The target is Hcp, the tube protein of the bacterial type VI secretion system: MAYQFYVSIKGTKQGMFRGESLREQYKDKIPGLRFAYEVKSPRDVASGLASGKHQHSFVAMTKQWGAATPQIFQACVTNELLPSVLFEFMHTSPEGVEEVYHTVKLTNASIAGIRQHIGDVDATAPAGQIDPNELETISFAFQTIEIENRTGKTAASDNWSAGRG

The starting binder is a nanobody: QVQLVESGGGLVQAGGSLRLSCAASGSIFKILAMGWYRQAPGKERELVAAIIGDAYIKYADSVKGRFTISRDNAKNTVYLQMNSLKPEDTAVYYCNFRVALEVGDGFEPAEYWGKGTPVTVSS

Predicted complex (target, then binder):
């Protein structure tokens, strides 16, 4: 079963970014193909023990080009504040209903960078066999990240301004 | 390498003003946040003020109304105007930049700190 996720982006200048889904129940949302995020607990070189300061990567997603693409470009080049970026991860319930089981919410985010491309990035692929998908990878910086698992009824958050050094 | 150069600290009498500046040099793809922290002797480093993105500004409660953070993006510089200074503002002030760096075909966060500039407010 391939899981899907959808993104809702709110900007201070552009409001809610346009939806890109052809699916009626998600028509106002942006489908995502890949999601990447990590946090590391750095270690003291001398002791090997946790140093107490966490290091967050950007949250990155990959999507096909669509109605939100020019809005994402505008937000990147103007450094537009994004009060909310919501990632909703779907699974199919035992009853066969598609539902959100997990969320990642970024608060006071911005677009750190965008990479766009057409074609196969695998250098071993023969010429003329590239399947051109118009793709973009969007990296989000954030002040606050909140993670919720609805199936497990658990949630956590971390805040840039919480006094972590 | 990115380096931060702070200036504007020193000794000032209570009620006085100082303006700190911090300029970033080196190769940066994008500045995501700029800020000022301070550390008094025997205390932990605390946030004073930060600018995140293009519009979000946060101040510590203890400095609201007295301190103003601003920036000059053309110079990769952040400023802290400190008015109505009090002896309890005495600390070493550090600037902090969060940036995006190009690494391979992607982007990675990096964080840089200045060496600190001492501020002493005499009664």
């Amino acid at each position: 079963m391939a899981y899907q996720f959808y993104v809702s982006i709110k900007g201070t200048k552009q409001g809610m970014f346009r939806g890109e889904s052809l699916r009626e129940q998600y028509k106002d949302k942006i489908p995502g193909l890949r999601f990447a995020y990590e946090v590391k607990s750095p270690r003291d070189v001398a002791s090997g023990l946790a140093s107490g300061k966490h290091q967050h990567s950007f949250v990155a997603m990959t999507k096909q080009w669509g109605a939100a693409t020019p809005q994402i470009f505008q937000a990147c080049v103007t450094n537009e504040l994004l009060p909310s970026v919501l990632f909703e991860f779907m699974h199919t319930s035992p009853e066969g209903v598609e539902e959100v089981y997990h969320t990642v919410k970024l608060t006071n985010a911005s677009i750190a960078g965008i990479r766009q491309h057409i074609g196969d990035v695998d250098a071993t692929a023969p010429a003329g066999q590239i399947d051109p998908n118009e793709l973009e990878t969007i990296s989000f910086a954030f002040q606050t990240i909140e993670i919720e698992n609805r199936t497990g009824k658990t949630a956590a958050s971390d805040n840039w301004s919480a006094g972590r050094g | 390498q990115v380096q931060l150069v702070e200036s504007g600290g020193g000794l000032v009498q209570a009620g006085g003003s100082l303006r700190l500046s911090c300029a970033a040099s080196g190769s940066i793809f994008k500045i995501l946040a700029m800020g000022w922290y301070r550390q008094a002797p025997g205390k932990e480093r605390e946030l004073v003020a930060a600018i995140i993105g293009d519009a979000y500004i946060k101040y510590a409660d203890s400095v609201k109304g007295r301190f103003t953070i601003s920036r000059d993006n053309a110079k990769n510089t952040v400023y802290l105007q400190m008015n109505s200074l009090k002896p309890e503002d005495t600390a070493v002030y550090y600037c902090n930049f969060r940036v995006a760096l190009e690494v391979g075909d992607g982007f990675e966060p990096a964080e840089y700190w200045g060496k600190g500039t001492p501020v002493t407010v005499s009664s």

The site spans Hcp strand residues around Ala112 and Ala141 and neighboring loops bearing Phe58, Asn79, Leu81 and Trp160, with positive charges at Lys13, Arg115 and Arg164. The nanobody engages it with all three complementarity-determining regions (CDRs). Numbering is sequential along each chain and follows no antibody scheme. All structures and changes in binding are computed, not measured.

## Mutant 1: E111K

E111K greatly reduces predicted binding relative to the starting design. Glu111 in CDR3 originally rests against target Trp160, and the mutant cannot be placed reliably on Hcp. Reversing the charge near target Arg164 may introduce repulsion.

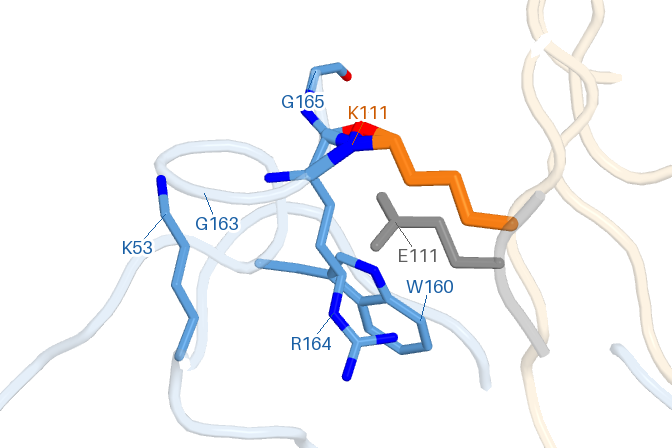
E111K, with the old side chain in gray, the new one in orange, and target residues including Trp160 and Arg164 in blue. Only one of the repeated predictions is pictured each time, with dashes for its possible hydrogen bonds; the text counts only contacts that most of the models share.

## Mutant 2: A33G

With A33G, predicted binding is essentially unchanged, and the starting design is retained. Neither alanine nor glycine at this CDR1 position makes a lasting contact with Hcp.

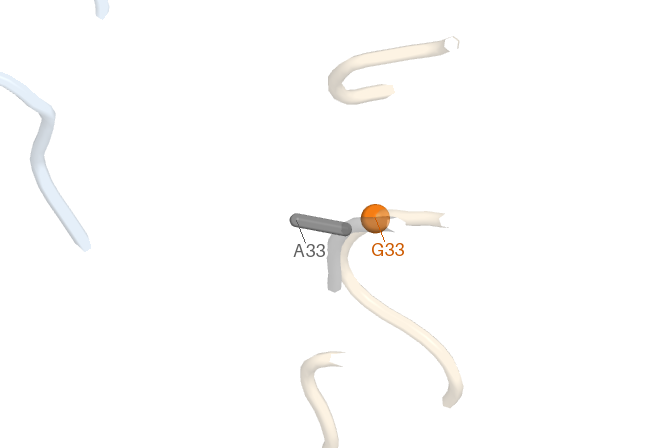
A33G, with no target residue near enough to draw.

## Mutant 3: D54Y+D105Q

D54Y+D105Q is a poorer predicted binder. In the starting design, Asp54 in CDR2 forms a salt bridge with target Lys13 and a main-chain hydrogen bond with Asn79, while the backbone of Asp105 in CDR3 bonds to target Arg115. Removing two acids near basic residues may be costly, but the mutant's placement is uncertain and the two effects cannot be separated.

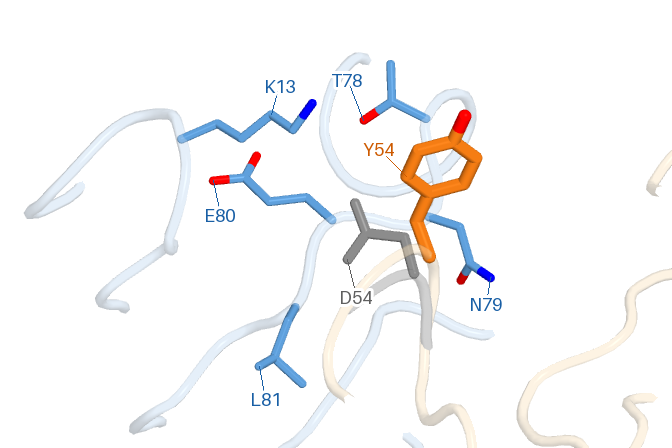
D54Y beside target Lys13, Asn79 and Leu81.

## Mutant 4: K30R

Computed binding goes down with K30R. Lys30 in CDR1 hydrogen-bonds to the backbone of target Cys76 and Ile111 and lies against Asn79 and Ala112. Arginine keeps the charge but yields no dependable model of the complex, suggesting that its broad guanidinium group fits poorly between these carbonyls.

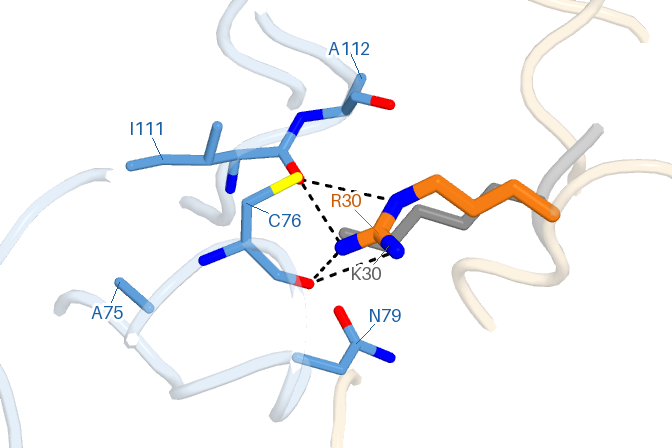
K30R beside target Cys76, Asn79 and Ile111.

## Mutant 5: K30Y

The K30Y mutant is predicted to bind much more weakly. No clear binding mode emerges. Tyrosine replaces a flexible, charged side chain with a bulky ring that probably cannot reproduce lysine's hydrogen bonds to the target backbone.

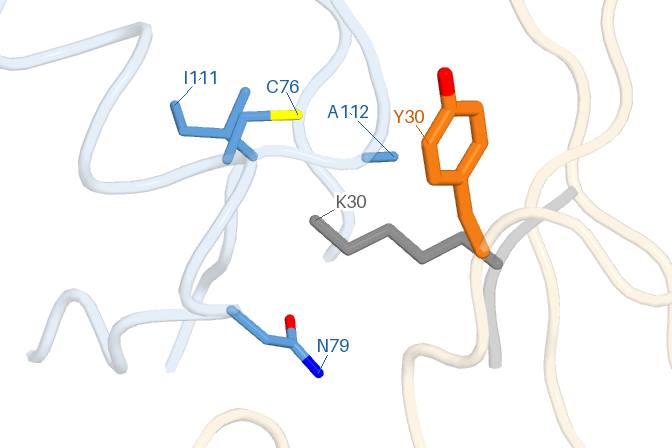
K30Y with target Cys76, Ile111 and Ala112.

## Mutant 6: Y56F+G106L

Y56F+G106L is computed to be strongly unfavorable. Beforehand, Tyr56 in CDR2 leans on target Leu81 and Gly106 in CDR3 grazes target Arg115; afterward, the complex is too uncertain to interpret. The lost hydroxyl, reduced loop flexibility, or both could be responsible.

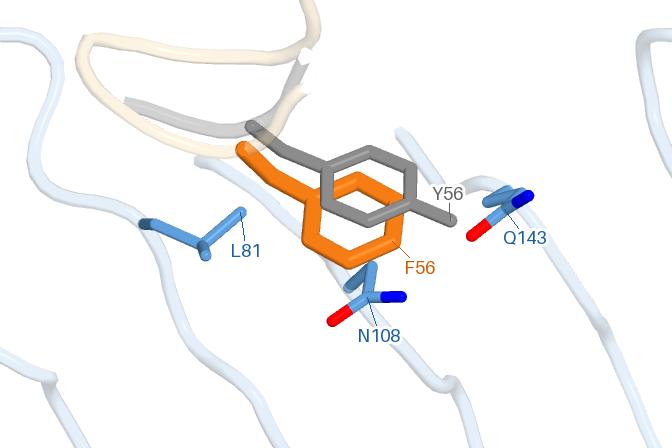
Y56F near target Leu81, Asn108 and Gln143.

## Mutant 7: L32W+Y56H

L32W+Y56H improves predicted binding and becomes the best design so far. Leu32 in CDR1 contacts target Phe58, Ala112 and Ala141; tryptophan gives up Ala112 but reaches Trp160, plausibly suiting this aromatic patch better. Binder His56 keeps the contact with target Leu81 and adds the polar Asn108. The gain comes despite loss of the salt bridge from binder Glu102 to target Arg115, and cannot be assigned to either substitution alone.

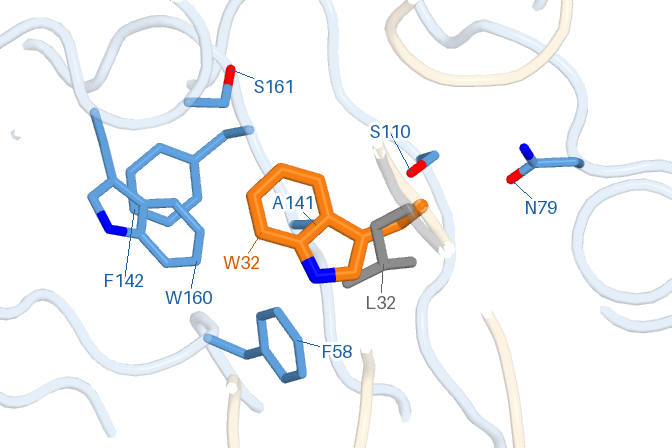
L32W among target Phe58, Ala141 and Trp160.

## Mutant 8: A100V

Adding A100V leaves predicted binding about the same, so it is not adopted here. Both side chains at this CDR3 position touch target Phe58 and Ala112. Binder Trp32 gains target Phe142, and binder Glu102 and Phe107 engage Arg115, while binder Lys30 loses Ala112. These shifts may offset one another.

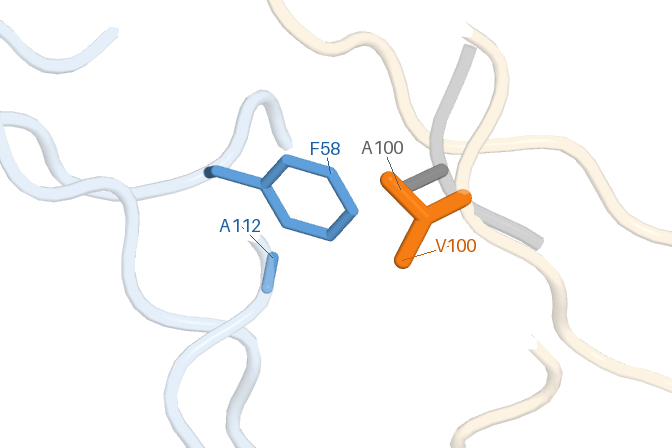
A100V beside target Phe58 and Ala112.

## Mutant 9: D54N

Predicted binding is reduced by D54N. Asparagine preserves the main-chain bond with target Asn79, but loses the Lys13 salt bridge and Glu80 contact, and bonds to the backbone of Thr78 instead of Leu81. Binder Glu102 regains target Arg115 without making up the difference. Since aspartate and asparagine are similar in size, the carboxylate itself appears to matter.

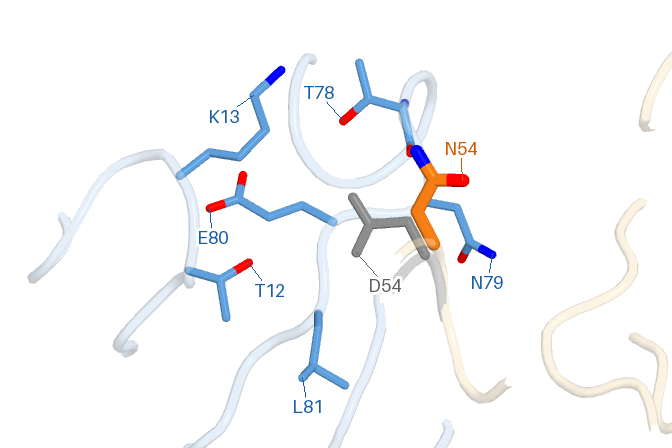
D54N with target Lys13, Thr78, Asn79 and Leu81.

## Mutant 10: A33G+D54N

A33G+D54N is predicted to bind more weakly than the best design so far. Binder position 33 still has no stable partner, and Asn54 again lacks the salt bridge to target Lys13, the likely cause. Elsewhere, binder Tyr37 picks up target Ala162, and binder His56 loses Asn108.

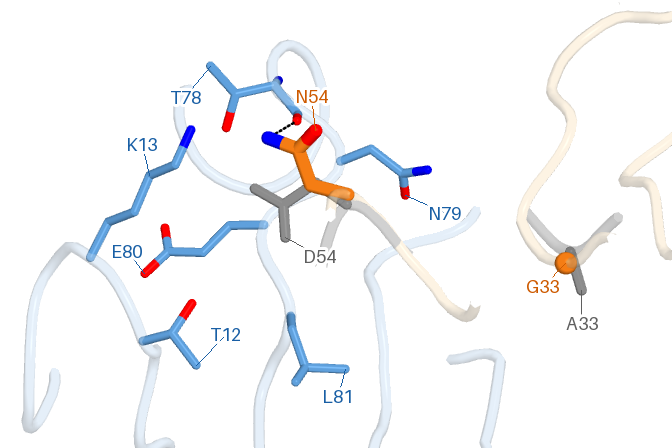
D54N in the A33G+D54N mutant, near target Lys13 and Asn79.

## Mutant 11: D54N+A100V

Computed binding goes down with D54N+A100V. Val100 brings the same contact shifts as in mutant 8, while Asn54 forfeits the pairing with target Lys13. Binder Ile52 and His56 also lose target Gln143 and Asn108, respectively, suggesting a looser hold by CDR2.

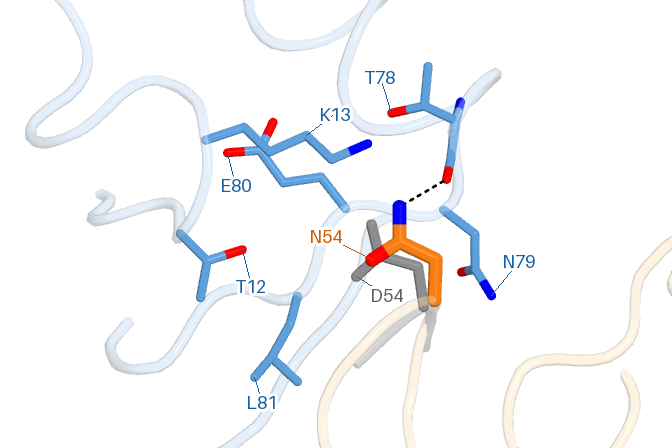
D54N alongside target Lys13, Glu80 and Leu81.

## Mutant 12: G53H+R98K

G53H+R98K is computed to be unfavorable. The backbone bond from binder Gly53 to target Asn79 gives way to histidine contacts with Asn79 and Ser110, including a hydrogen bond to the serine. In CDR3, Arg98 sits near the like-charged target Arg164, whereas Lys98 lies against Trp160. These changes look helpful locally, but binder Asp54 loses its hold on Lys13 and Asn79, perhaps displaced by the neighboring histidine.

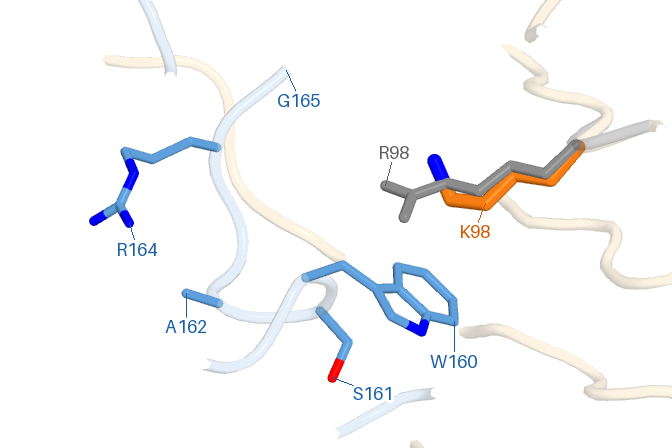
R98K near target Trp160 and Arg164.

## Mutant 13: D105M+P109R

D105M+P109R is a far poorer predicted binder. In the best design so far, Asp105 contacts target Arg115 and Pro109 nestles against target Ser57 and Phe58. The mutant has no trustworthy bound structure. Losing proline's rigidity or making CDR3 more positive near target arginines could each contribute.

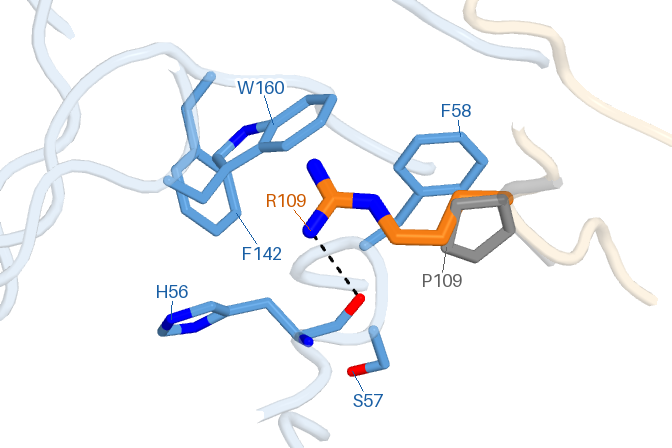
P109R beside target Ser57, Phe58 and Trp160.

## Mutant 14: I52L

Predicted binding is effectively unchanged by I52L, and isoleucine stays. Either isomer at this CDR2 position rests on target Gln143, so the branching seems unimportant. Binder Phe107 gains a contact with target Arg115 without evident benefit.

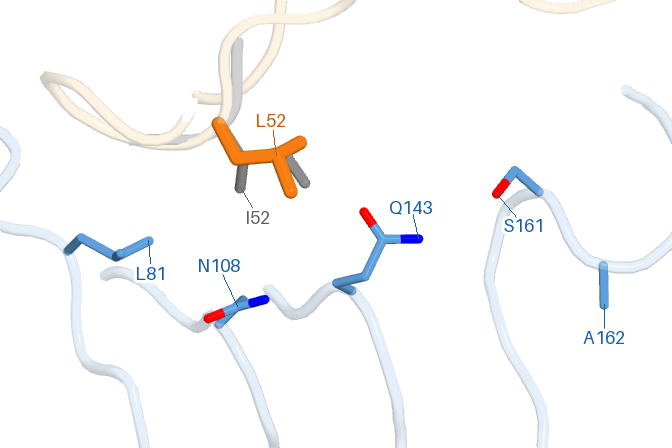
I52L with target Leu81, Asn108 and Gln143.

## Mutant 15: G53A+G106R

Computed binding goes up with G53A+G106R, and both substitutions are carried forward. Where binder Gly53 offers a backbone bond to target Asn79, alanine meets Leu81, apparently adding hydrophobic contact without disturbing binder Asp54. Binder Gly106 has no persistent contact and Arg106 only brushes target Arg115, but binder Glu102 and Phe107 now engage that residue. CDR3 may settle differently, although neither substitution is tested alone.

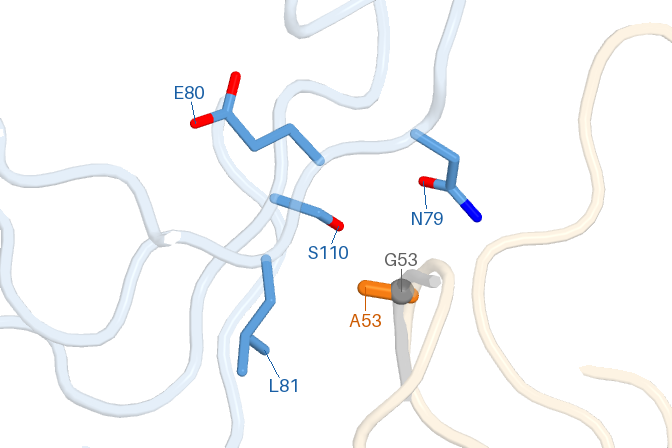
G53A near target Asn79, Leu81 and Ser110.

## Mutant 16: A100V

In this background, the A100V mutant is predicted to bind more tightly and is kept. Like alanine, valine contacts target Phe58 and Ala112, perhaps filling the space more fully. Binder Trp32 again gains target Phe142, and Lys30 again loses Ala112. The contacts do not explain why the outcome differs from that of mutant 8.

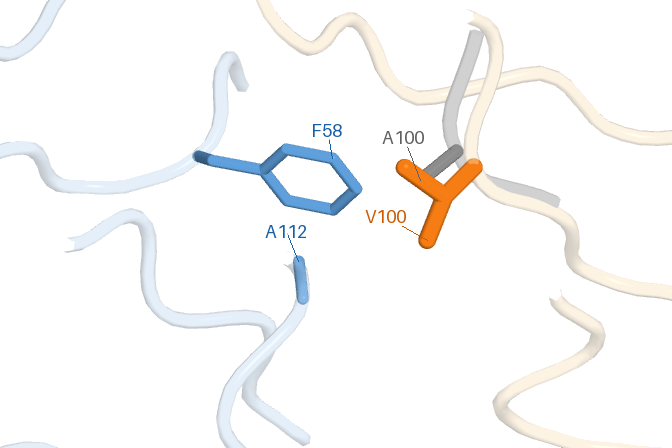
A100V against target Phe58 and Ala112.

## Final design

The best design overall carries L32W+G53A+Y56H+A100V+G106R. It is a far better predicted binder than the start, with a confidently modelled interface.

Its sequence is: QVQLVESGGGLVQAGGSLRLSCAASGSIFKIWAMGWYRQAPGKERELVAAIIADAHIKYADSVKGRFTISRDNAKNTVYLQMNSLKPEDTAVYYCNFRVVLEVGDRFEPAEYWGKGTPVTVSS

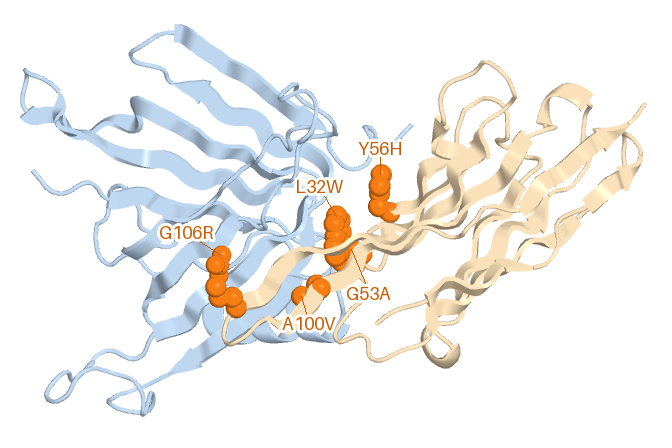
The final complex, with Hcp in pale blue, the nanobody in pale orange, and side chains that differ from the start as orange spheres.

## What Hcp asks of a binder

The predictions favor two polar anchors on the binder: lysine at 30, bonding to the backbone of target Cys76 and Ile111, and aspartate at 54, holding target Lys13 and Asn79. They also favor hydrophobic cover for target Phe58, supplied by binder Trp32, Val100, Phe107 and Pro109, with the tryptophan extending to target Trp160.

In CDR2, a small alanine at 53 and histidine at 56 suit the surface around target Leu81, while isoleucine or leucine serves at 52. In CDR3, Glu102, Asp105 and Phe107 meet target Arg115. Support for Trp32 with His56, and Ala53 with Arg106, comes only in pairs, and Val100 helps only once the latter pair is present.

The predictions argue against replacing binder Lys30 or Asp54, even conservatively, and against reversing the charge of Glu111. More tentatively, because the evidence comes from double mutants, they disfavor bulk at 53, replacing Asp105 and Pro109, and pairing Phe56 with Leu106.